Mutations in a nanobody directed at an MmcQ-like protein

The target is an MmcQ-like protein from Bacteroidales. Its site combines a helix bearing Leu4 and His7, strand residues Glu18 and Val27, and loops that supply Met20, Leu41, Thr44 and the acidic Asp2, Asp24 and Asp25.

Target sequence: MDILEVHEYCLSLPFATEDMPFGDDVVTLRVGGKIFAMLNLVDTTRVSLKCDPDYAEKLREHYEAIRPAWHMNKRHWNDVGLAAAVPSPLLRSLIRHSYNCVVRGLPRAFRDTVPPLSESED

Starting nanobody sequence: QVQLVETGGGLVQAGGSLRLSCATSGFTGRVFTTGWYRQAPGKERELVASILSTGTKNYADSVKGRFTISRDNAKNTISLEMNSLKPDDTAVYYCNIRRLVGELESNWGQGTQVTVSS

Predicted starting complex, target first:
Amino acid sequence: MDILEVHEYCLSLPFATEDMPFGDDVVTLRVGGKIFAMLNLVDTTRVSLKCDPDYAEKLREHYEAIRPAWHMNKRHWNDVGLAAAVPSPLLRSLIRHSYNCVVRGLPRAFRDTVPPLSESED
Amino acid sequence: QVQLVETGGGLVQAGGSLRLSCATSGFTGRVFTTGWYRQAPGKERELVASILSTGTKNYADSVKGRFTISRDNAKNTISLEMNSLKPDDTAVYYCNIRRLVGELESNWGQGTQVTVSS
């Protein structure tokens, strides 16, 4: 998947919104007002995604293209390579995993309206 | 060939209004953002306003509530309505498009001068 495909996929998720709070070089993707993905328009080779810390460590061990995030909390965020650096089914599952991680931290009223997404590779 | 041509610049008194227009042509690939930037003497070029392919608009804090960006896809134009102009808005204004053509490519117009006198 390229950066535009990732952008479109993130916005296809329930209640996803976007903004550019840091100028024109970063697009943030949000659910319930909280960031679940960040796209860098100067470095289009990766996406920043939230991840469970234990799963993030296993991913980094297995995939060279998955690394601790440069600009986010490195325990909870990965930078994931684009343009076939990882299989597209895996990338889509990691986007859904990030979305679910964020939703779990939202108020119950919101969580009750948003069923968890499947994290299986498709 | 990609072309971007800005019009509508000029001299205006503080508190006045201008409308900038950018005629766009020769585009291939998928457009990601369109926008207006400005560069004052001795400063770096800065974002004024942008529109994402989704229609989401973004404004620099210094122009929020005074400037309005719009896009007319049928006419291939990007416009900037500037109201309540201040001397600090004096700059060369550039139209910009970012498109994905293998990689994300940025294309710039030649610029149009806006001068706001006190």

All structures and binding effects described here are computed, and none is measured. Numbering is sequential along each chain and follows no antibody scheme. Every mutation is in the binder, and each mutant is compared with the parent sequence, meaning the best design so far.

Initially, the binder's CDR1 loop lies against the helix, CDR2 meets Glu18 and Met20, and CDR3 reaches Leu4, Leu41, Thr44 and the aspartates. Framework Tyr37 hydrogen bonds to the target's Asp24.

The model suggests that mutating leucine 100 to phenylalanine leaves affinity about where it was. This CDR3 leucine packs against the target's Asp2 and Leu4, and the larger ring also reaches Ile3. The added nonpolar contact brings no clear benefit alone, and the parent sequence is unchanged.

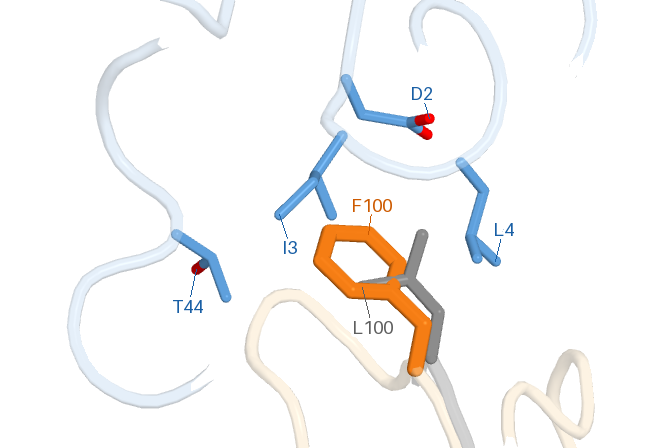
Leucine 100 to phenylalanine near target Asp2, Ile3 and Leu4, with the old side chain gray, the new one orange and target residues blue. Throughout, dashed lines are the polar contacts of just the one model drawn; a bond that most other predictions lack is treated as absent in the text.

With leucine 100 to phenylalanine and leucine 104 to phenylalanine together, predicted affinity is higher than that of the parent sequence. Leu104, also in CDR3, touches only the target's Leu41 and Thr44, whereas Phe104 extends to Ile3 and Leu4 as well. The binder's Arg98 gains contact with Leu41 and loses its salt bridge to Asp24. Since Phe100 alone is neutral, the gain probably comes from Phe104 spanning this largely nonpolar patch, perhaps with help from Phe100. Both mutations enter the parent sequence.

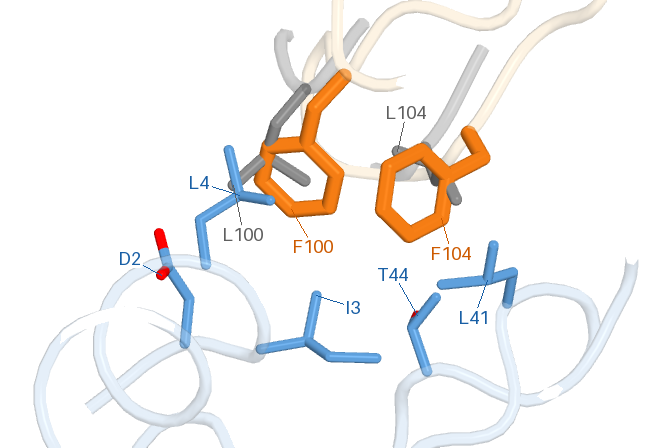
Leucines 100 and 104 to phenylalanine, with target Asp2, Ile3, Leu4, Leu41 and Thr44.

The computed effect of threonine 33 to alanine with phenylalanine 104 to tyrosine is negative for binding. The nanobody adopts a different pose, in which Tyr104 leaves the patch for the target's Glu8 and Leu11. In CDR1, Thr33 has no stable contact, and Ala33 only grazes Leu4. The tyrosine hydroxyl may suit the patch poorly, but this pair does not separate the two effects.

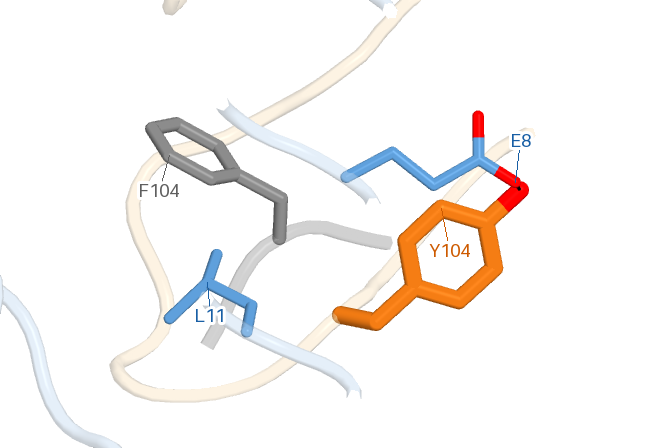
Phenylalanine 104 to tyrosine near target Glu8 and Leu11, with the old binder laid onto the new pose.

Mutating leucine 52 to glutamine and arginine 98 to asparagine leaves predicted affinity far lower than before, with no reliable binding pose. In the parent sequence, Leu52 of CDR2 rests on the target's Glu18 and Met20. Arg98 of CDR3 forms a salt bridge with Asp25, hydrogen bonds to the Asp24 backbone and touches Leu41. Glutamine makes a nonpolar contact polar, while asparagine lacks arginine's charge and reach, so either could be responsible.

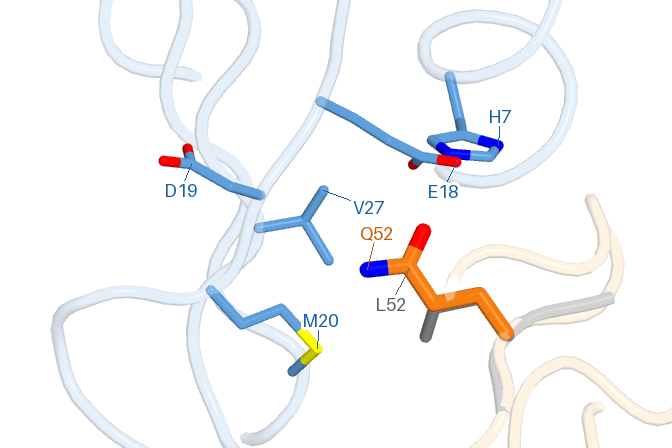
Leucine 52 to glutamine, laid onto the earlier pose, with target Glu18, Met20 and Val27.

For arginine 30 to lysine with phenylalanine 104 to isoleucine, modelled affinity is lower than that of the parent sequence. In CDR1, Lys30 still lies against the target's Leu4 but lacks the salt bridge that Arg30 makes with Asp2. Ile104 retains only Thr44, suggesting that a smaller, branched side chain cannot span the patch. The binder's Arg98 regains its salt bridge to Asp24, evidently without offsetting these losses.

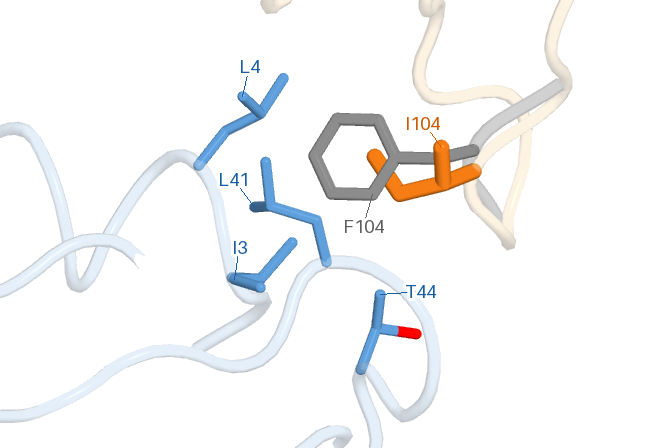
Phenylalanine 104 to isoleucine, with target Ile3, Leu4, Leu41 and Thr44.

The computed effect of threonine 54 to asparagine with phenylalanine 104 to tryptophan is strongly negative, and the model cannot place the binder with confidence. Thr54 in CDR2 ordinarily packs against and hydrogen bonds to the target's Glu18. Asparagine may miss that geometry, or tryptophan may be too bulky for the space Phe104 occupies.

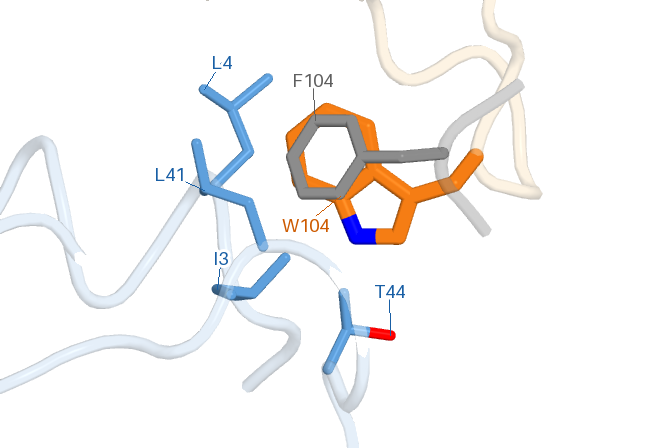
Phenylalanine 104 to tryptophan, with target Ile3, Leu4, Leu41 and Thr44.

The model suggests that arginine 30 to serine with leucine 52 to phenylalanine lowers affinity. The short Ser30 loses the salt bridge to the target's Asp2 and hardly reaches Leu4. Phe52 keeps Glu18 and Met20 and adds Val27, while the binder's Arg98 recovers its salt bridge to Asp24. However, the binder's Thr54 no longer packs against Glu18, nor its Asn58 against Met20, so the ring may gain contact at its neighbours' expense.

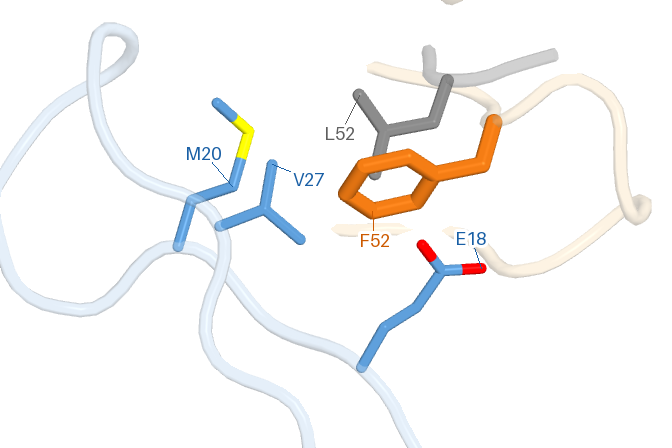
Leucine 52 to phenylalanine, with target Glu18, Met20 and Val27.

With phenylalanine 32 to isoleucine and threonine 56 to arginine, predicted affinity is far below that of the parent sequence, and no credible pose emerges. Phe32 of CDR1 sits among the target's Leu4, His7, Val27 and Leu41, a space isoleucine may fill poorly. Thr56 of CDR2 hydrogen bonds to Glu18. Arginine complements that residue's charge but may be too long to replace this close contact.

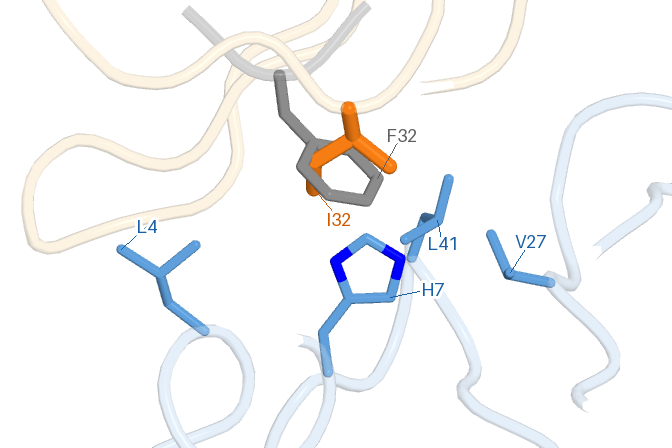
Phenylalanine 32 to isoleucine, with target Leu4, His7, Val27 and Leu41.

The computed effect of phenylalanine 32 to arginine alone is strongly negative for binding, again without a dependable pose. The mutation replaces a flat hydrophobic ring with a flexible, charged side chain. Although the target has acidic residues nearby, burying a charge among its Leu4, Val27 and Leu41 is probably costly.

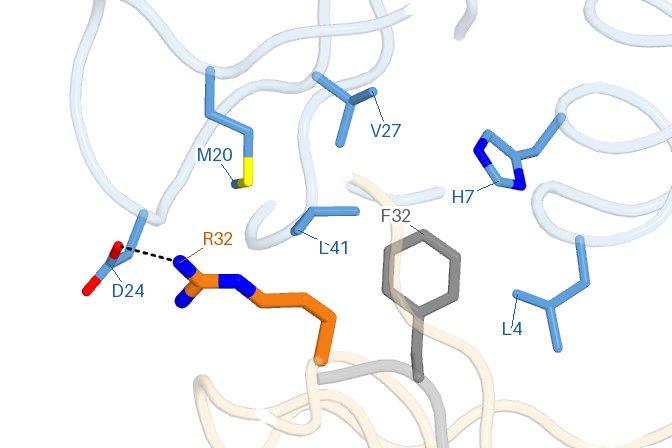
Phenylalanine 32 to arginine, with target Leu4, His7, Asp24, Val27 and Leu41.

Mutating phenylalanine 32 to tyrosine leaves modelled affinity far lower than before. Tyr32 keeps the target's Leu4, His7 and Leu41 and even adds a hydrogen bond to His7. However, it loses Val27, the pose shifts, and the binder's Arg30 parts from Asp2. The site appears to fit phenylalanine so closely that an added hydroxyl displaces the binder.

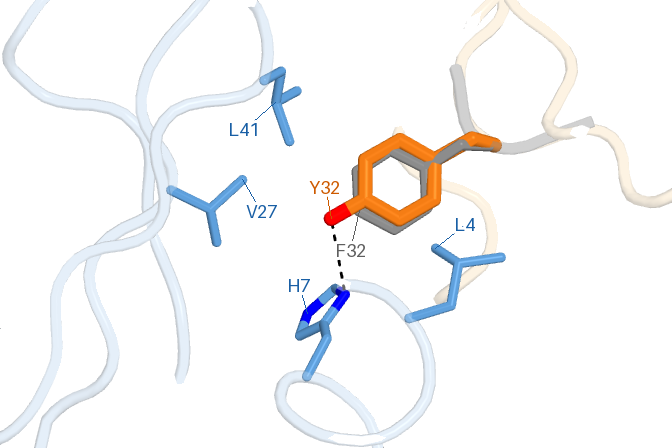
Phenylalanine 32 to tyrosine, with target Leu4, His7, Val27 and Leu41.

For asparagine 58 to isoleucine with arginine 98 to valine, predicted affinity is far below that of the parent sequence, and the pose is unresolved. Asn58 in CDR2 lies against the target's Met20, which could in principle suit isoleucine. Valine, however, cannot reproduce the polar bonds from Arg98 to the target's Asp24 and Asp25. That loss is a plausible cause, though neither mutation is tested alone.

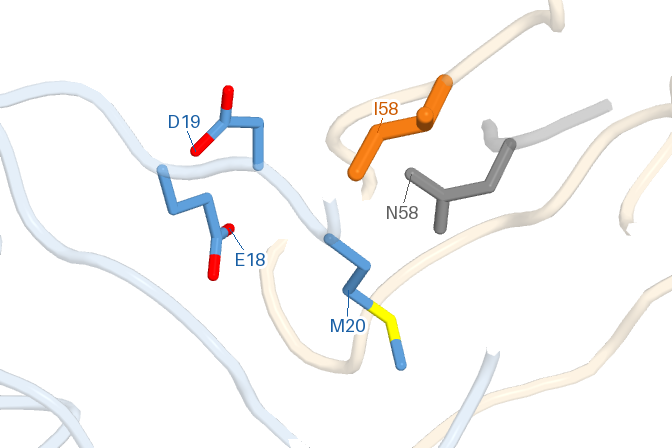
Asparagine 58 to isoleucine, with target Glu18, Asp19 and Met20.

The computed effect of phenylalanine 104 to tyrosine, now by itself, is strongly negative. Tyr104 keeps the target's Leu41 but loses Ile3, Leu4 and Thr44. The binder's Phe32 also loses Val27, and its Arg98 loses Leu41. New contacts from binder Thr54 to Leu11 and from Arg98 to Asp24 do not compensate. The hydroxyl thus seems to disrupt nonpolar packing, and the milder loss alongside Ala33 may reflect that mutant's different pose.

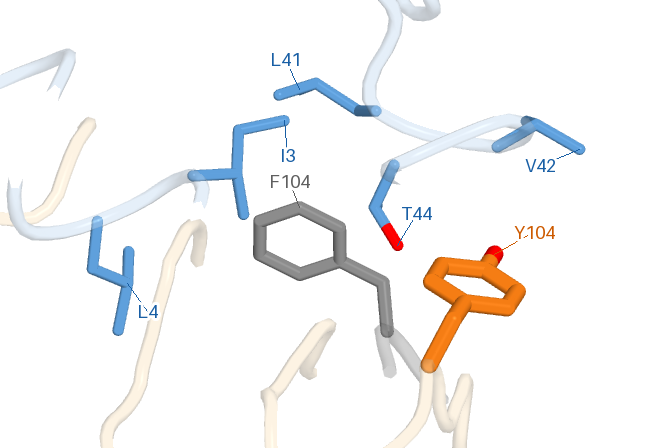
Phenylalanine 104 to tyrosine, with target Ile3, Leu4, Leu41 and Thr44.

The model suggests that arginine 98 to aspartate leaves affinity far lower than before, and it finds no convincing pose. A short, negative side chain replaces the long, positive one facing the target's Asp24 and Asp25, probably turning attraction into repulsion. Together with the asparagine and valine mutants, this points to a need for arginine's charge and reach.

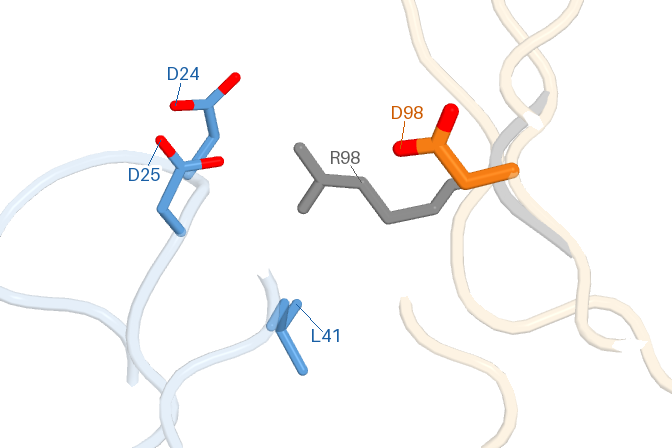
Arginine 98 to aspartate, laid onto the earlier pose, with target Asp24, Asp25 and Leu41.

With lysine 57 to leucine, predicted affinity is higher than that of the parent sequence. Neither side chain at this CDR2 position makes a lasting contact with the target, and the salt bridge from binder Arg30 to Asp2 disappears. The contacts do not explain the gain, although an indirect effect on loop conformation is possible. Leu57 joins Phe100 and Phe104 in the parent sequence.

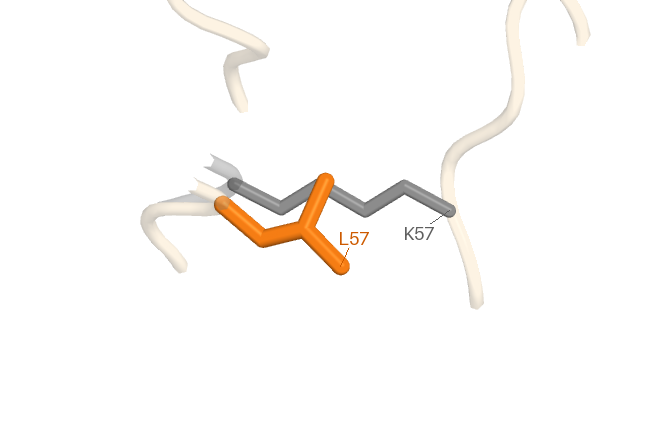
Lysine 57 to leucine, with no target residue close enough to be drawn.

The computed effect of arginine 30 to threonine with phenylalanine 104 to arginine is strongly negative, and no trustworthy pose results. Arg30 now only packs against the target's Leu4, which the shorter threonine may not reach. Arg104 would bring a charge to the patch around Ile3, Leu4 and Leu41, a likely mismatch, though its share of the loss is not isolated.

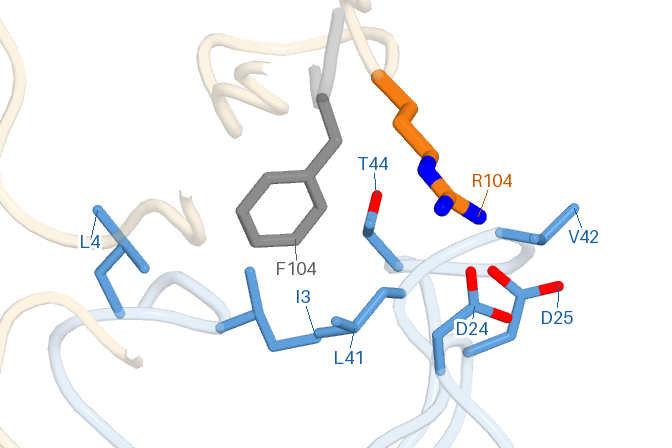
Phenylalanine 104 to arginine, laid onto the earlier pose, with target Ile3, Leu4, Leu41 and Thr44.

Mutating arginine 30 to histidine and leucine 52 to aspartate leaves predicted affinity far lower than before, with the binder's placement uncertain. Histidine lacks the long chain that Arg30 lays against the target's Leu4. Asp52 removes a hydrophobic partner for Met20 and would put a negative charge beside Glu18. Either change may contribute.

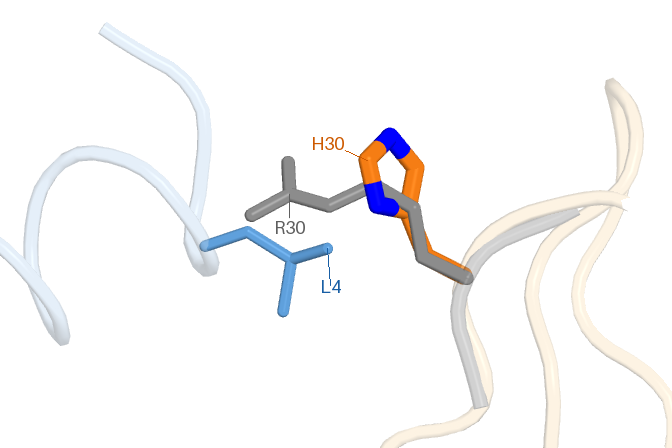
Arginine 30 to histidine, laid onto the earlier pose, with target Leu4.

For phenylalanine 32 to asparagine with serine 50 to lysine, modelled affinity is far below that of the parent sequence, and no pose is well supported. The small, polar asparagine is unlikely to replace the ring's packing against the target's Leu4, His7, Val27 and Leu41. Ser50 in CDR2 has no consistent target contact, and the effect of a long, charged lysine there remains unresolved.

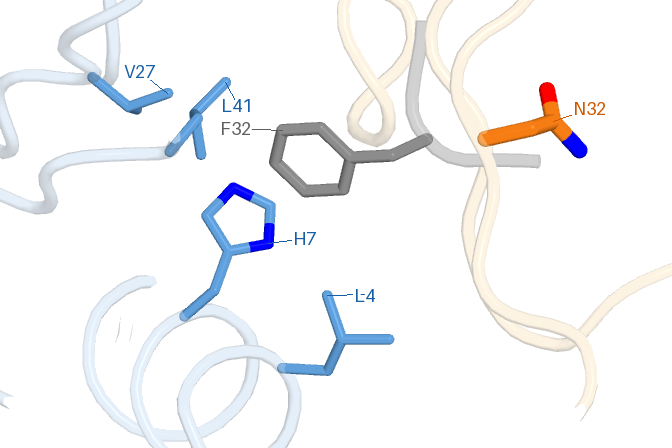
Phenylalanine 32 to asparagine, with target Leu4, His7, Val27 and Leu41.

The best design overall carries lysine 57 to leucine, leucine 100 to phenylalanine and leucine 104 to phenylalanine. It is predicted to bind better than the starting nanobody, with moderate confidence in the modelled interface.

Final nanobody sequence: QVQLVETGGGLVQAGGSLRLSCATSGFTGRVFTTGWYRQAPGKERELVASILSTGTLNYADSVKGRFTISRDNAKNTISLEMNSLKPDDTAVYYCNIRRFVGEFESNWGQGTQVTVSS

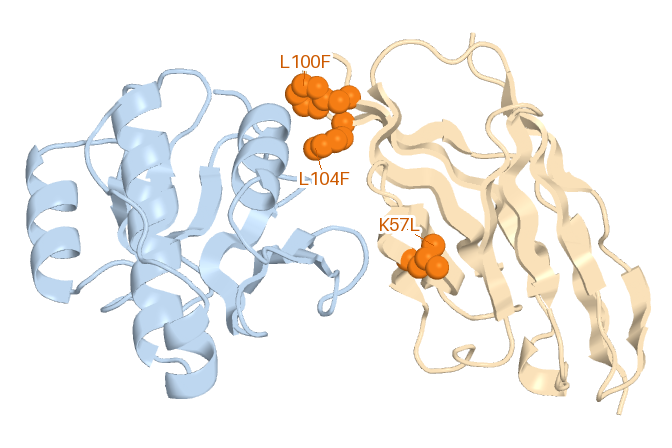
The final complex, with the target pale blue, the binder pale orange and side chains that differ from the start as orange spheres.

For this target, the predictions favor phenylalanine at binder positions 32 and 104, against the largely nonpolar surface around the target's Leu4 and Leu41, with Phe100 alongside on Ile3 and Leu4. They also favor arginine at binder position 98, facing Asp24 and Asp25, and leucine at 57, for reasons that remain unclear. Support is weaker for keeping Arg30 on the target's Leu4, Leu52 on Met20, and Thr54 and Thr56 as hydrogen bond donors to Glu18, because these change only in double mutants. The binder's Tyr37 bond to Asp24 persists but is untested. The predictions argue against tyrosine at 32 or 104, arginine at 32 and a negative charge at 98. Here a close nonpolar fit appears to matter more than an extra hydrogen bond or salt bridge gained at its expense.